The starting design was an 82-residue helical minibinder set against a TY-Chap N-terminal domain-containing protein from Actinomyces, or possibly one domain of it.

Target sequence: MTASSPIDPADDGATTPAPLDDVVDRGSWQAFIPSLARYLEEAPVGTTILLAAPAPVVTEESVATRGGLRSWLRRGPKRTPSPEVPGLVLLRRGDGVEVDAPVLDAAGRVLLSADACDELGLLGWSREEDLLRRLVPEAGAAAEAVTRALIEILRVSHPADLDHLVTLAG

Starting binder: MSAEERRRRLEALRREVDAFERAWRRRRRRGEEFRLDEELLDELIRAYGYDNPEEFYRDAREVMSQPLLRLFLEKVFEQMAR

The predicted pose of the binder on its target:
């Protein structure tokens, strides 16, 4: 019989959410979705989660090929791929789960290609400057939306490849 | 606090952030798990003499280049400011 779970004390107004790996099963995408949904359902409002892909998804080729026949119409600075990894930040709100994906790094280099942004737009994400955002009212649907973005857009092969960070602001 | 003192604190924080980002990239290349948790944030606030999380967040924004960490901290500190 396990004697204690030091991170699961009885309701004391905790300022520390449960560690992600105590609840979320990263053994497969099929296990990830329902366990992430459970984590999000139980997360206190204000809980913030970082999920980082293991590698960049934008290359010099993918940035350049967007130009096509209309590339000569673009007068802006040359865009370059970011060396940083892309990912998602989730925020547990009272009205659902906010999912945010940065499009550019701090230097203006590309984390998500224009095509990736378009695909997320078709999936219901809205563009707010250099951020793509989706508010999902239900935790189950949020887990599905997050997983779809991780697989299809961020090209994450296995949920064990993710880096994560969780905190709750006091 | 003087501007010079604040600048020295920013440089110390910059070194810590740079070391963290290098360690994160190195572990990813090896396939090793590397976790960043709230205890690290609390340790940074205490170790570098910040009076409150808002002051820490303001300085961290100036030195942090990793876009996910930057966005994560922004969300966390927006919750604290309420």
């Amino acid at each position: 019989m396990t004697a204690s779970s030091p991170i699961d004390p009885a309701d004391d107004g905790a300022t520390t959410p449960a560690p992600l790996d105590d609840v979320v099963d990263r053994g497969s995408w099929q296990a990830f979705i329902p366990s992430l949904a459970r984590y999000l359902e139980e997360a206190p409002v204000g809980t913030t989660i970082l999920l980082a892909a293991p590698a960049p998804v934008v290359t010099e080729e993918s940035v350049a090929t967007r130009g096509g026949l209309r590339s000569w119409l673009r007068r802006g600075p040359k865009r370059t791929p970011s060396p940083e990894v892309p990912g998602l930040v989730l925020l547990r709100r009272g009205d659902g789960v906010e999912v945010d994906a940065p499009v550019l790094d701090a230097a203006g280099r590309v984390l998500l290609s224009a095509d990736a942004c378009d695909e997320l737009g078709l999936l219901g994400w809205s563009r707010e400057e250099d951020l793509l955002r989706r508010l999902v009212p239900e935790a189950g649907a949020a887990a599905e939306a997050v997983t779809r973005a991780l697989i299809e857009i961020l090209r994450v092969s296995h949920p064990a490849d993710l880096d994560h960070l969780v905190t709750l602001a006091g | 606090m003087s501007a010079e003192e604040r600048r020295r604190r920013l440089e110390a924080l910059r070194r810590e952030v740079d070391a963290f980002e290098r360690a994160w990239r190195r572990r990813r290349r090896r396939g090793e798990e590397f976790r960043l948790d709230e205890e690290l944030l609390d340790e940074l606030i205490r170790a570098y003499g910040y009076d409150n999380p808002e002051e820490f967040y303001r300085d961290a924004r100036e030195v942090m280049s990793q876009p996910l960490l930057r966005l994560f901290l922004e969300k966390v500190f927006e919750q604290m400011a309420r």

All structures here were modeled, and every binding outcome is a prediction drawn from those models, not a measurement.

The binder laid its fourth helix across the target's strands. Its Leu68, Leu71, Phe72 and Val76 covered a largely nonpolar surface that included the target's Thr48, Leu50, Val89, Pro102 and Leu165. Near one end of that helix, Pro67 rested against target loops, and farther along, Lys75 formed salt bridges with the target's Glu98 and Asp100. Trp24, Arg25 and Arg28 reached in from the binder's first helix, with Arg35 and Leu36 contributing from the following loop.

Each design below made substitutions in the best binder so far, called the template, and was compared with it.

## Design 1: R28I/E38Q

R28I/E38Q left predicted affinity about the same, so the template stayed. Binder Arg28 had packed against the target's Pro54 and Val85 and hydrogen-bonded to the Pro54 backbone. Isoleucine, unable to make that bond, leaned on the target's Asp163 instead. Binder position 38 only grazed the target as either residue.

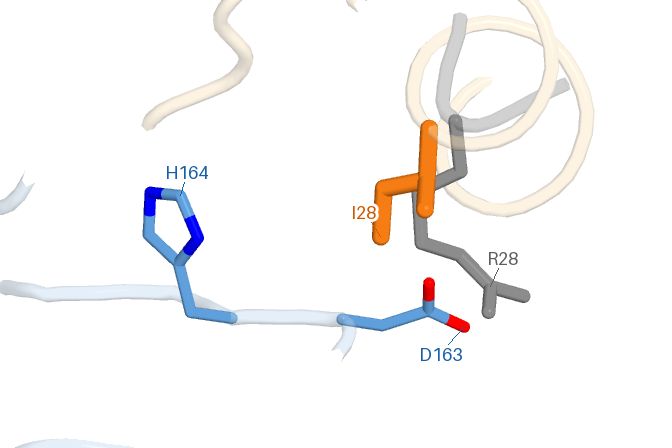
R28I near the target's Asp163 and His164, with the old side chain in gray, the new one in orange and target residues in blue. Here and below, any dashes link polar atoms that lie close in one sampled model; only those that persist from model to model count as bonds in the text.

## Design 2: L36V/Q66D

L36V/Q66D ranked level with the template and was not kept. Binder Leu36 had packed on the target's Leu165, which the shorter valine only brushed, and Asp66 put a negative charge near the target's Glu84. The binder's Trp24 shifted from the target's Ala52 to His164 and Leu165, possibly offsetting those costs.

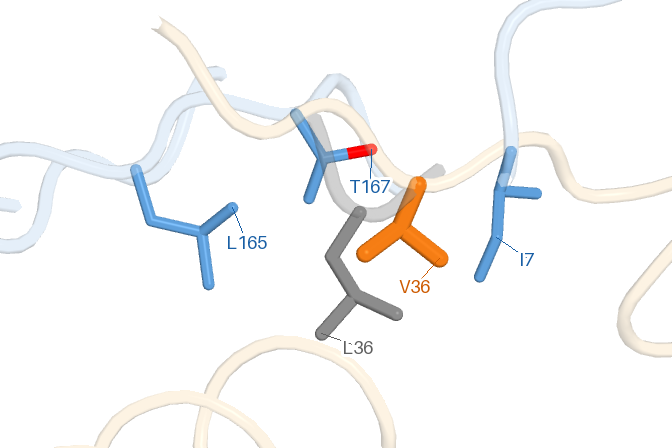
L36V with the target's Ile7, Leu165 and Thr167.

## Design 3: R35P/D42R

Predicted affinity increased greatly with R35P/D42R, which became the template. Binder Arg35 gave up its salt bridge to the target's Asp21, and neither new residue held a steady target contact. Elsewhere, binder Gln66 gained a hydrogen bond to the target's Glu84 and Gln79 reached its Ala169, while the first helix lost some contacts.

These exchanges do not readily explain so large a gain. Proline restricts the backbone and may have stiffened the binder's loop, but its effect cannot be separated from that of D42R.

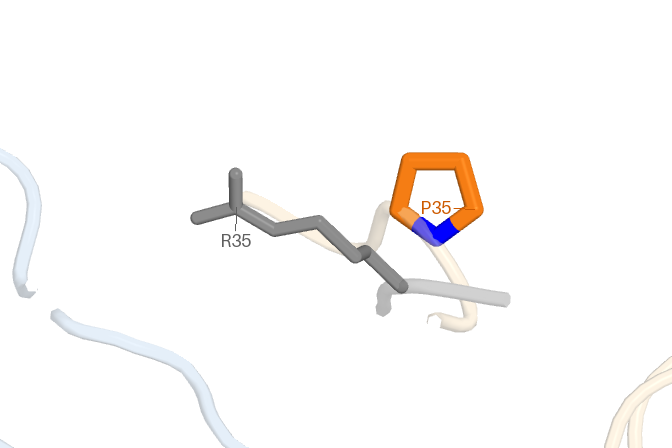
R35P, with no target residue near enough to be drawn.

## Design 4: S65K/P67Y

S65K/P67Y was computed to be strongly unfavorable, and the model could no longer place the binder reliably. Binder Ser65 had hardly met the target, whereas Pro67 had nestled against the target's Glu84, Asp105 and Leu111. A bulky tyrosine may not have fitted there, though Lys65 could share the blame.

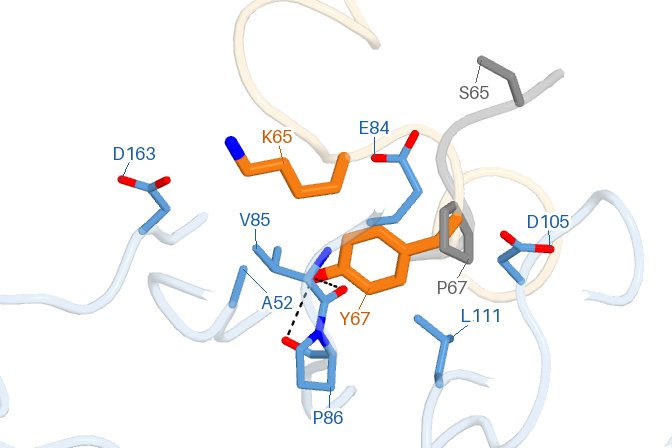
S65K/P67Y with target residues including Glu84, Asp105 and Leu111.

## Design 5: L36A/K75S

By the model, L36A/K75S was far less likely to bind. Binder Ser75 was too short, and lacked the charge, to keep the lysine's salt bridges to the target's Glu98 and Asp100. Binder Leu36 had made a backbone hydrogen bond to the target's Thr167 in the template, but Ala36 held no lasting contact. Alanine has the same backbone groups, so the larger side chain probably helped position the loop.

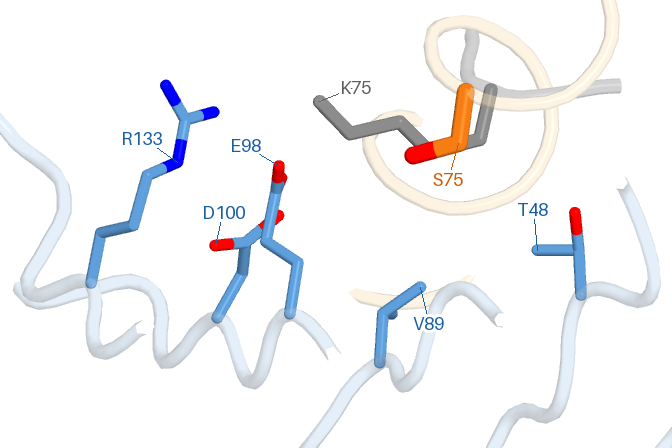
K75S with the target's Thr48, Val89, Glu98, Asp100 and Arg133.

## Design 6: E33V/Q66N

E33V/Q66N made no clear difference to predicted affinity, and the template stood. Binder Glu33 had hydrogen-bonded to the target's His164 while sitting near the like-charged Asp21, so valine removed an attraction and a repulsion together. The shorter Asn66 lost the glutamine's hydrogen bond to the target's Glu84, which suggests that bond was dispensable.

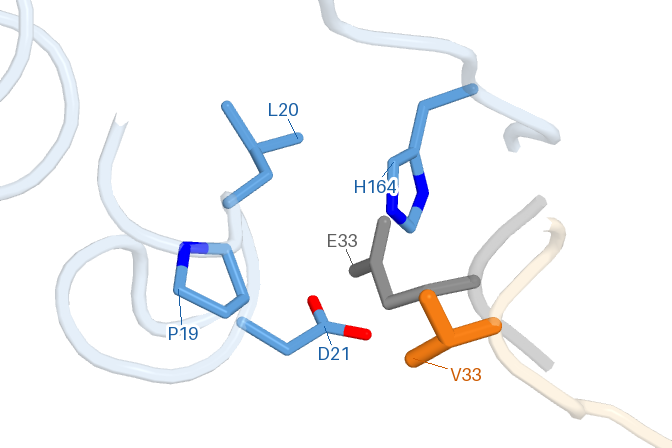
E33V with the target's Pro19, Leu20, Asp21 and His164.

## Design 7: M64L/L68F

M64L/L68F ranked far worse and gave no dependable binding mode. Binder Met64 had been peripheral, but Leu68 had sat enclosed by the target's Leu50, Ala52, Pro102 and the stretch from Val85 to Gly87. Phenylalanine is also hydrophobic, so the size and rigidity of its ring seem the likelier problem, although M64L was not tested separately.

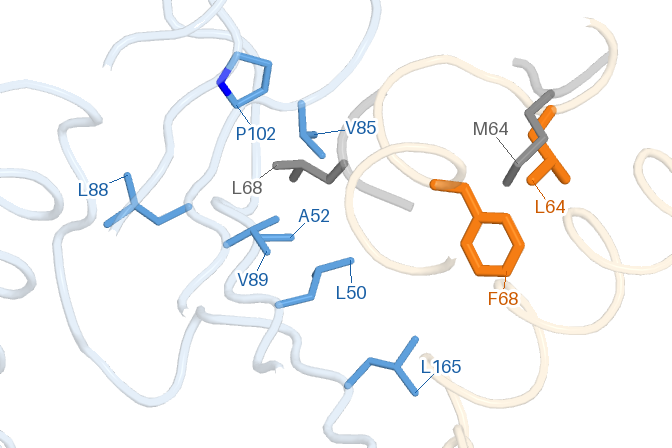
M64L/L68F, overlaid on the template's pose, with target residues including Leu50, Ala52, Val85 and Pro102.

## Design 8: K75S/R82E

Predicted affinity decreased with K75S/R82E. Binder Ser75 again forfeited the salt bridges to the target's Glu98 and Asp100, while position 82 had no stable contact before or after. Together with design 5, this suggests that the lysine was worth having despite the target's nearby Arg133, and that L36A may have deepened the earlier loss.

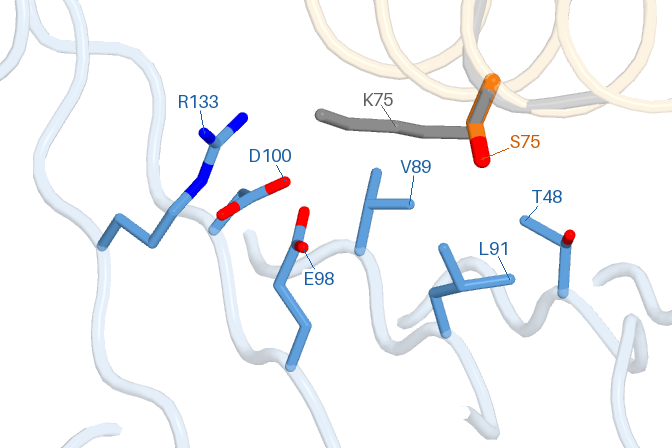
K75S with target residues including Thr48, Leu91, Glu98 and Asp100.

## Design 9: L36V/S65E

L36V/S65E was computed to be favorable and became the template. Binder Val36 kept the backbone hydrogen bond to the target's Thr167 and added packing against its Leu165. Valine favors an extended backbone, which may suit a loop lying along a target strand. Binder Glu65 only skimmed the target's Glu84 and Ala106. L36V had brought no gain in design 2, with a different template and partner, so the credit remains uncertain.

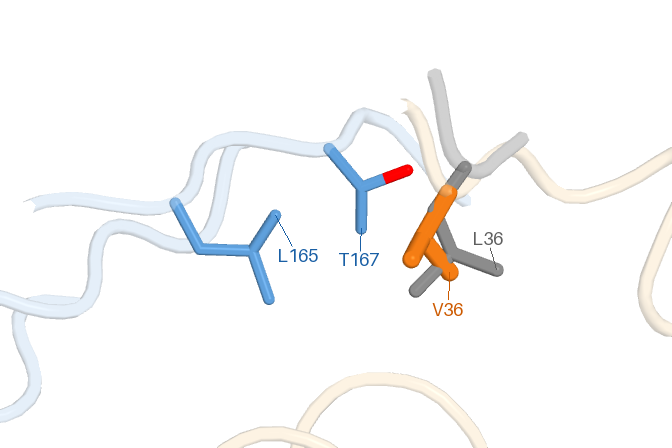
L36V with the target's Leu165 and Thr167.

## Design 10: E38W/K75G

With E38W/K75G, predicted affinity fell sharply, and the binder found no convincing placement. In the template, binder Glu38 packed on the target's Ala169 and hydrogen-bonded to the backbone of Gly170, an arrangement a large tryptophan might disrupt. Glycine removed the salt bridges of binder Lys75 and probably weakened the fourth helix as well.

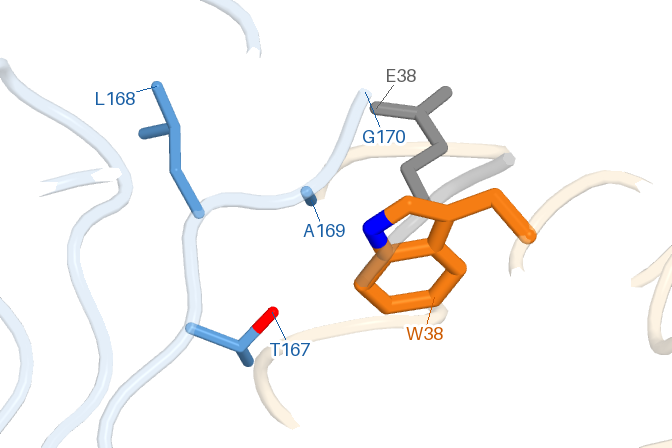
E38W with the target's Thr167, Leu168, Ala169 and Gly170.

## Design 11: L71F/F72G

L71F/F72G ranked far below the template, with no reliable complex. Binder Phe72 had spanned the target's Thr48, Ile49, Leu50, Leu165 and Thr167, and glycine left nothing to cover that central surface. Binder Leu71 had faced a different patch, around the target's Val89, Pro102 and Leu131, so a ring added there was unlikely to replace the missing one.

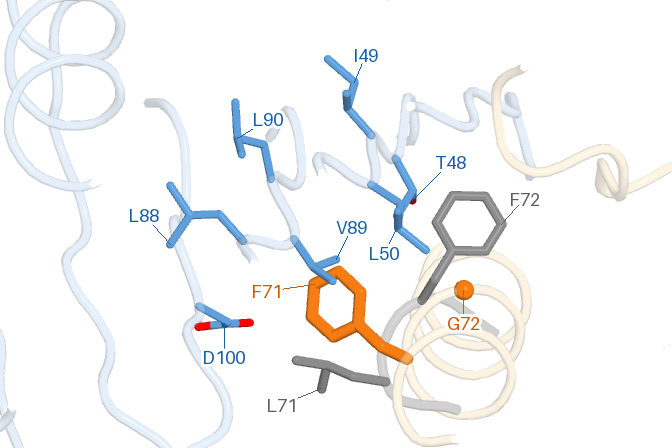
L71F/F72G, overlaid on the template's pose, with target residues including Thr48, Leu50, Val89 and Asp100.

## Design 12: E65A/R70S

The model judged E65A/R70S less likely to bind. Binder Glu65 and Arg70 had both lightly touched the target's Ala106, and their shorter replacements did not. Such faint contacts explain little, and the cause may instead have been the shape or stability of the binder near the start of its fourth helix.

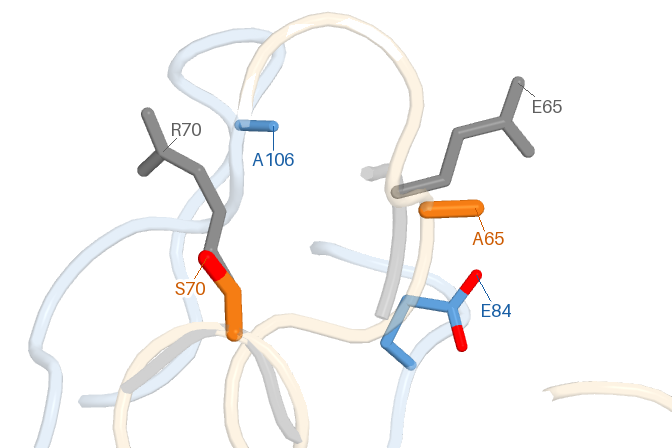
E65A/R70S with the target's Glu84 and Ala106.

## Design 13: V36I/L68N

Predicted affinity was essentially unchanged by V36I/L68N, which was not carried forward. Binder Ile36 reproduced the valine's contacts. Asn68 packed less widely than leucine but hydrogen-bonded to the backbone of the target's Val85 and Gly87. A polar group can be tolerated in a largely nonpolar pocket when it finds partners, and asparagine, unlike the phenylalanine of design 7, added no bulk.

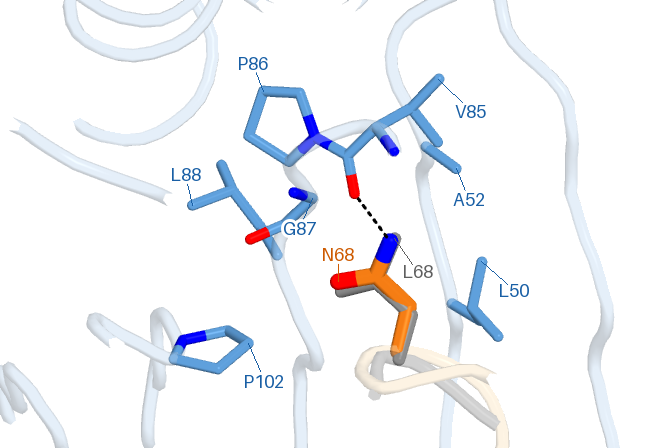
L68N with target residues including Leu50, Val85, Pro86 and Gly87.

## Design 14: F34Y/P67D

F34Y/P67D was computed to be highly unfavorable, leaving the binder's position unresolved. Binder Phe34 had packed on the target's Leu165, and tyrosine added a hydroxyl to that nonpolar contact. Replacing binder Pro67 with aspartate put a negative charge where the target's Glu84 and Asp105 could repel it. Either substitution might have been responsible.

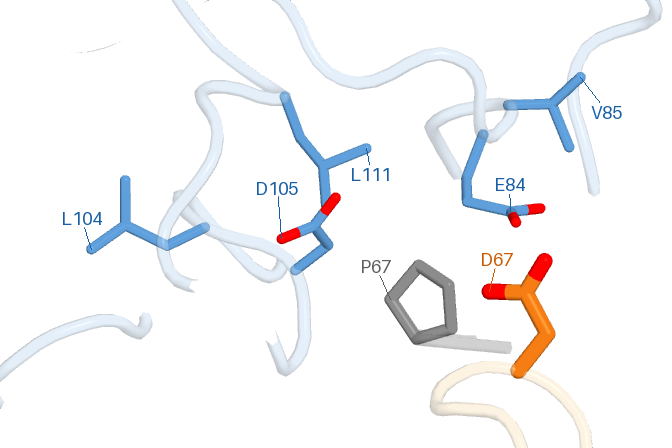
P67D, overlaid on the template's pose, with target residues including Glu84, Asp105 and Leu111.

## Design 15: V76P/Q79D

V76P/Q79D caused a large decrease in predicted affinity, and no trustworthy complex emerged. Binder Val76 had rested on the target's Thr48 and Thr167, and Gln79 on its Gly46, Leu91 and Ala169. Proline inside a helix breaks backbone hydrogen bonding and probably distorted this segment, while a short, charged aspartate was a poor match for the nonpolar patch.

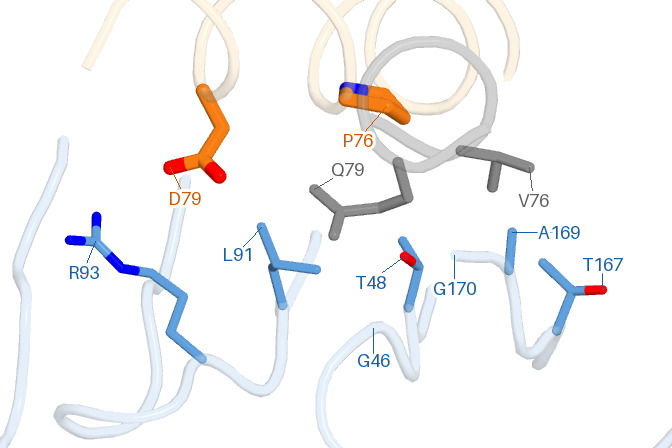
V76P/Q79D, overlaid on the template's pose, with target residues including Thr48, Leu91, Thr167 and Ala169.

## Design 16: P67S/L69I

P67S/L69I ranked worse than the template. Binder Ser67 hydrogen-bonded to the target's Glu84 and the backbone of Ala106, but lost the proline's packing on Leu111. Binder position 69 stayed marginal as either residue. The new hydrogen bonds did not rescue the design, perhaps because proline's nonpolar ring and fixed backbone mattered more.

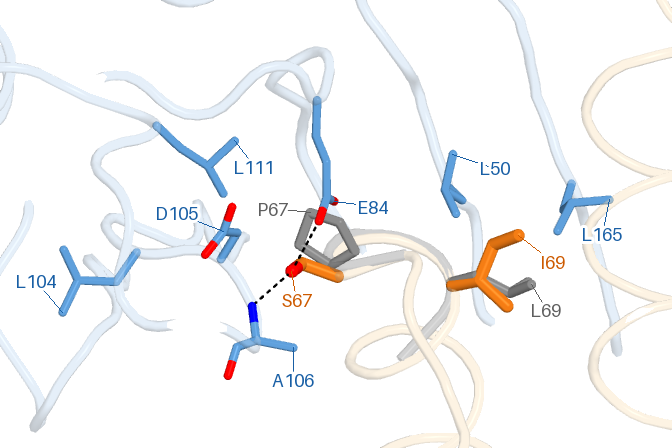
P67S/L69I with target residues including Leu50, Glu84, Asp105, Ala106 and Leu111.

## Design 17: P67K/F72L

P67K/F72L was much less likely to bind, by the model, which could not settle on an orientation. Lysine at binder position 67 might seem to suit the target's Glu84 and Asp105, yet designs with either charge there fared badly, again pointing to shape. Binder Leu72 also offered less surface than phenylalanine to the target's Leu50 and Leu165, so the loss cannot be assigned to one site.

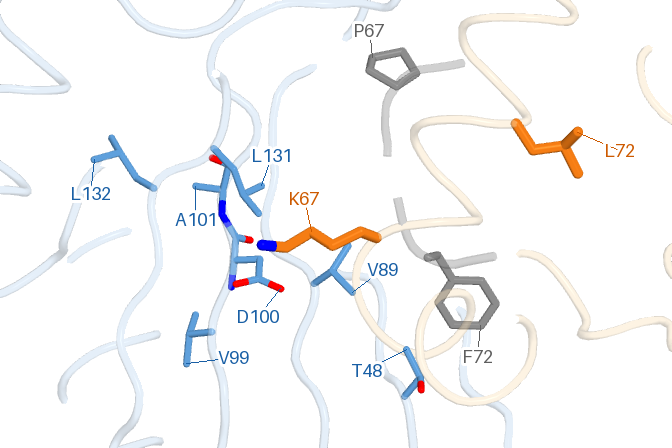
P67K/F72L, overlaid on the template's pose, with target residues including Thr48, Val89, Asp100 and Leu131.

## Design 18: R25E/D37R

R25E/D37R increased predicted affinity and became the template. Binder position 25 had no persistent target contact before or after, and Arg37 only brushed the target's Thr16 and Thr167, much as aspartate had brushed Thr167. The contacts leave the gain unexplained. Glu25 may have eased repulsion within the binder's arginine-rich first helix.

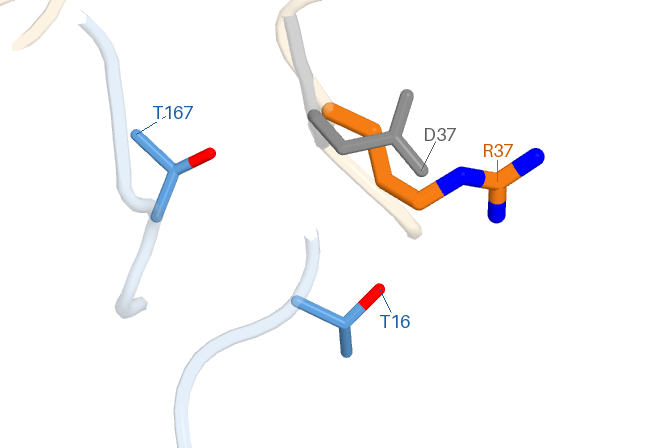
D37R with the target's Thr16 and Thr167.

## The final design

Design 18 was the best overall. It carried R25E/R35P/L36V/D37R/D42R/S65E, ranked far better than the start and had a confidently predicted interface.

Final binder: MSAEERRRRLEALRREVDAFERAWERRRRRGEEFPVREELLRELIRAYGYDNPEEFYRDAREVMEQPLLRLFLEKVFEQMAR

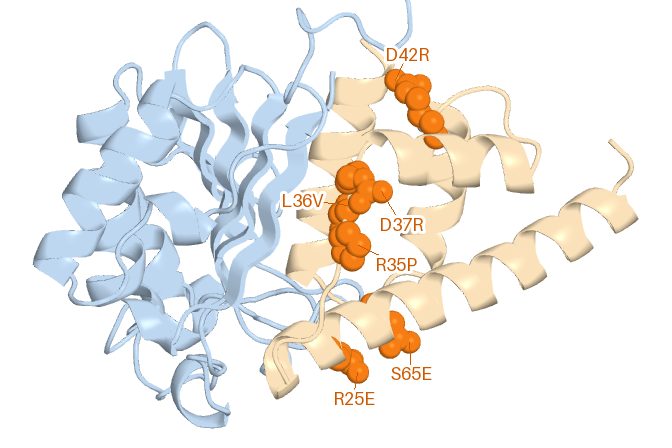
The final complex, with the target in pale blue, the binder in pale orange and side chains that differ from the start as orange spheres.

## What the predictions favored

The predictions favored an intact fourth helix lying across the target's strands. On the binder, that meant an aromatic Phe72 over the central nonpolar surface, with aliphatic Leu71 and Val76 beside it and a neutral Gln79 beyond. Position 68 took leucine, or asparagine with backbone partners. A compact, rigid Pro67 suited the target's loops, and a long, positive Lys75 matched its Glu98 and Asp100.

A second set of contacts followed the target's strand from Asp163 to Ala169. There the binder's Trp24 and Phe34 covered Leu165, Arg27 and Val36 hydrogen-bonded to the strand, Arg28 paired with Asp163, and Glu38 reached Ala169 and Gly170. Valine or isoleucine served at binder position 36.

Since substitutions came in pairs, the warnings are inferences. The predictions argued against replacing the binder's Pro67 or Lys75, shrinking Phe72, enlarging Leu68, trimming position 36 to alanine, or putting glycine or proline inside the fourth helix. The predicted gains all came from the binder's loops and periphery, with the side chains of that helix left as they were.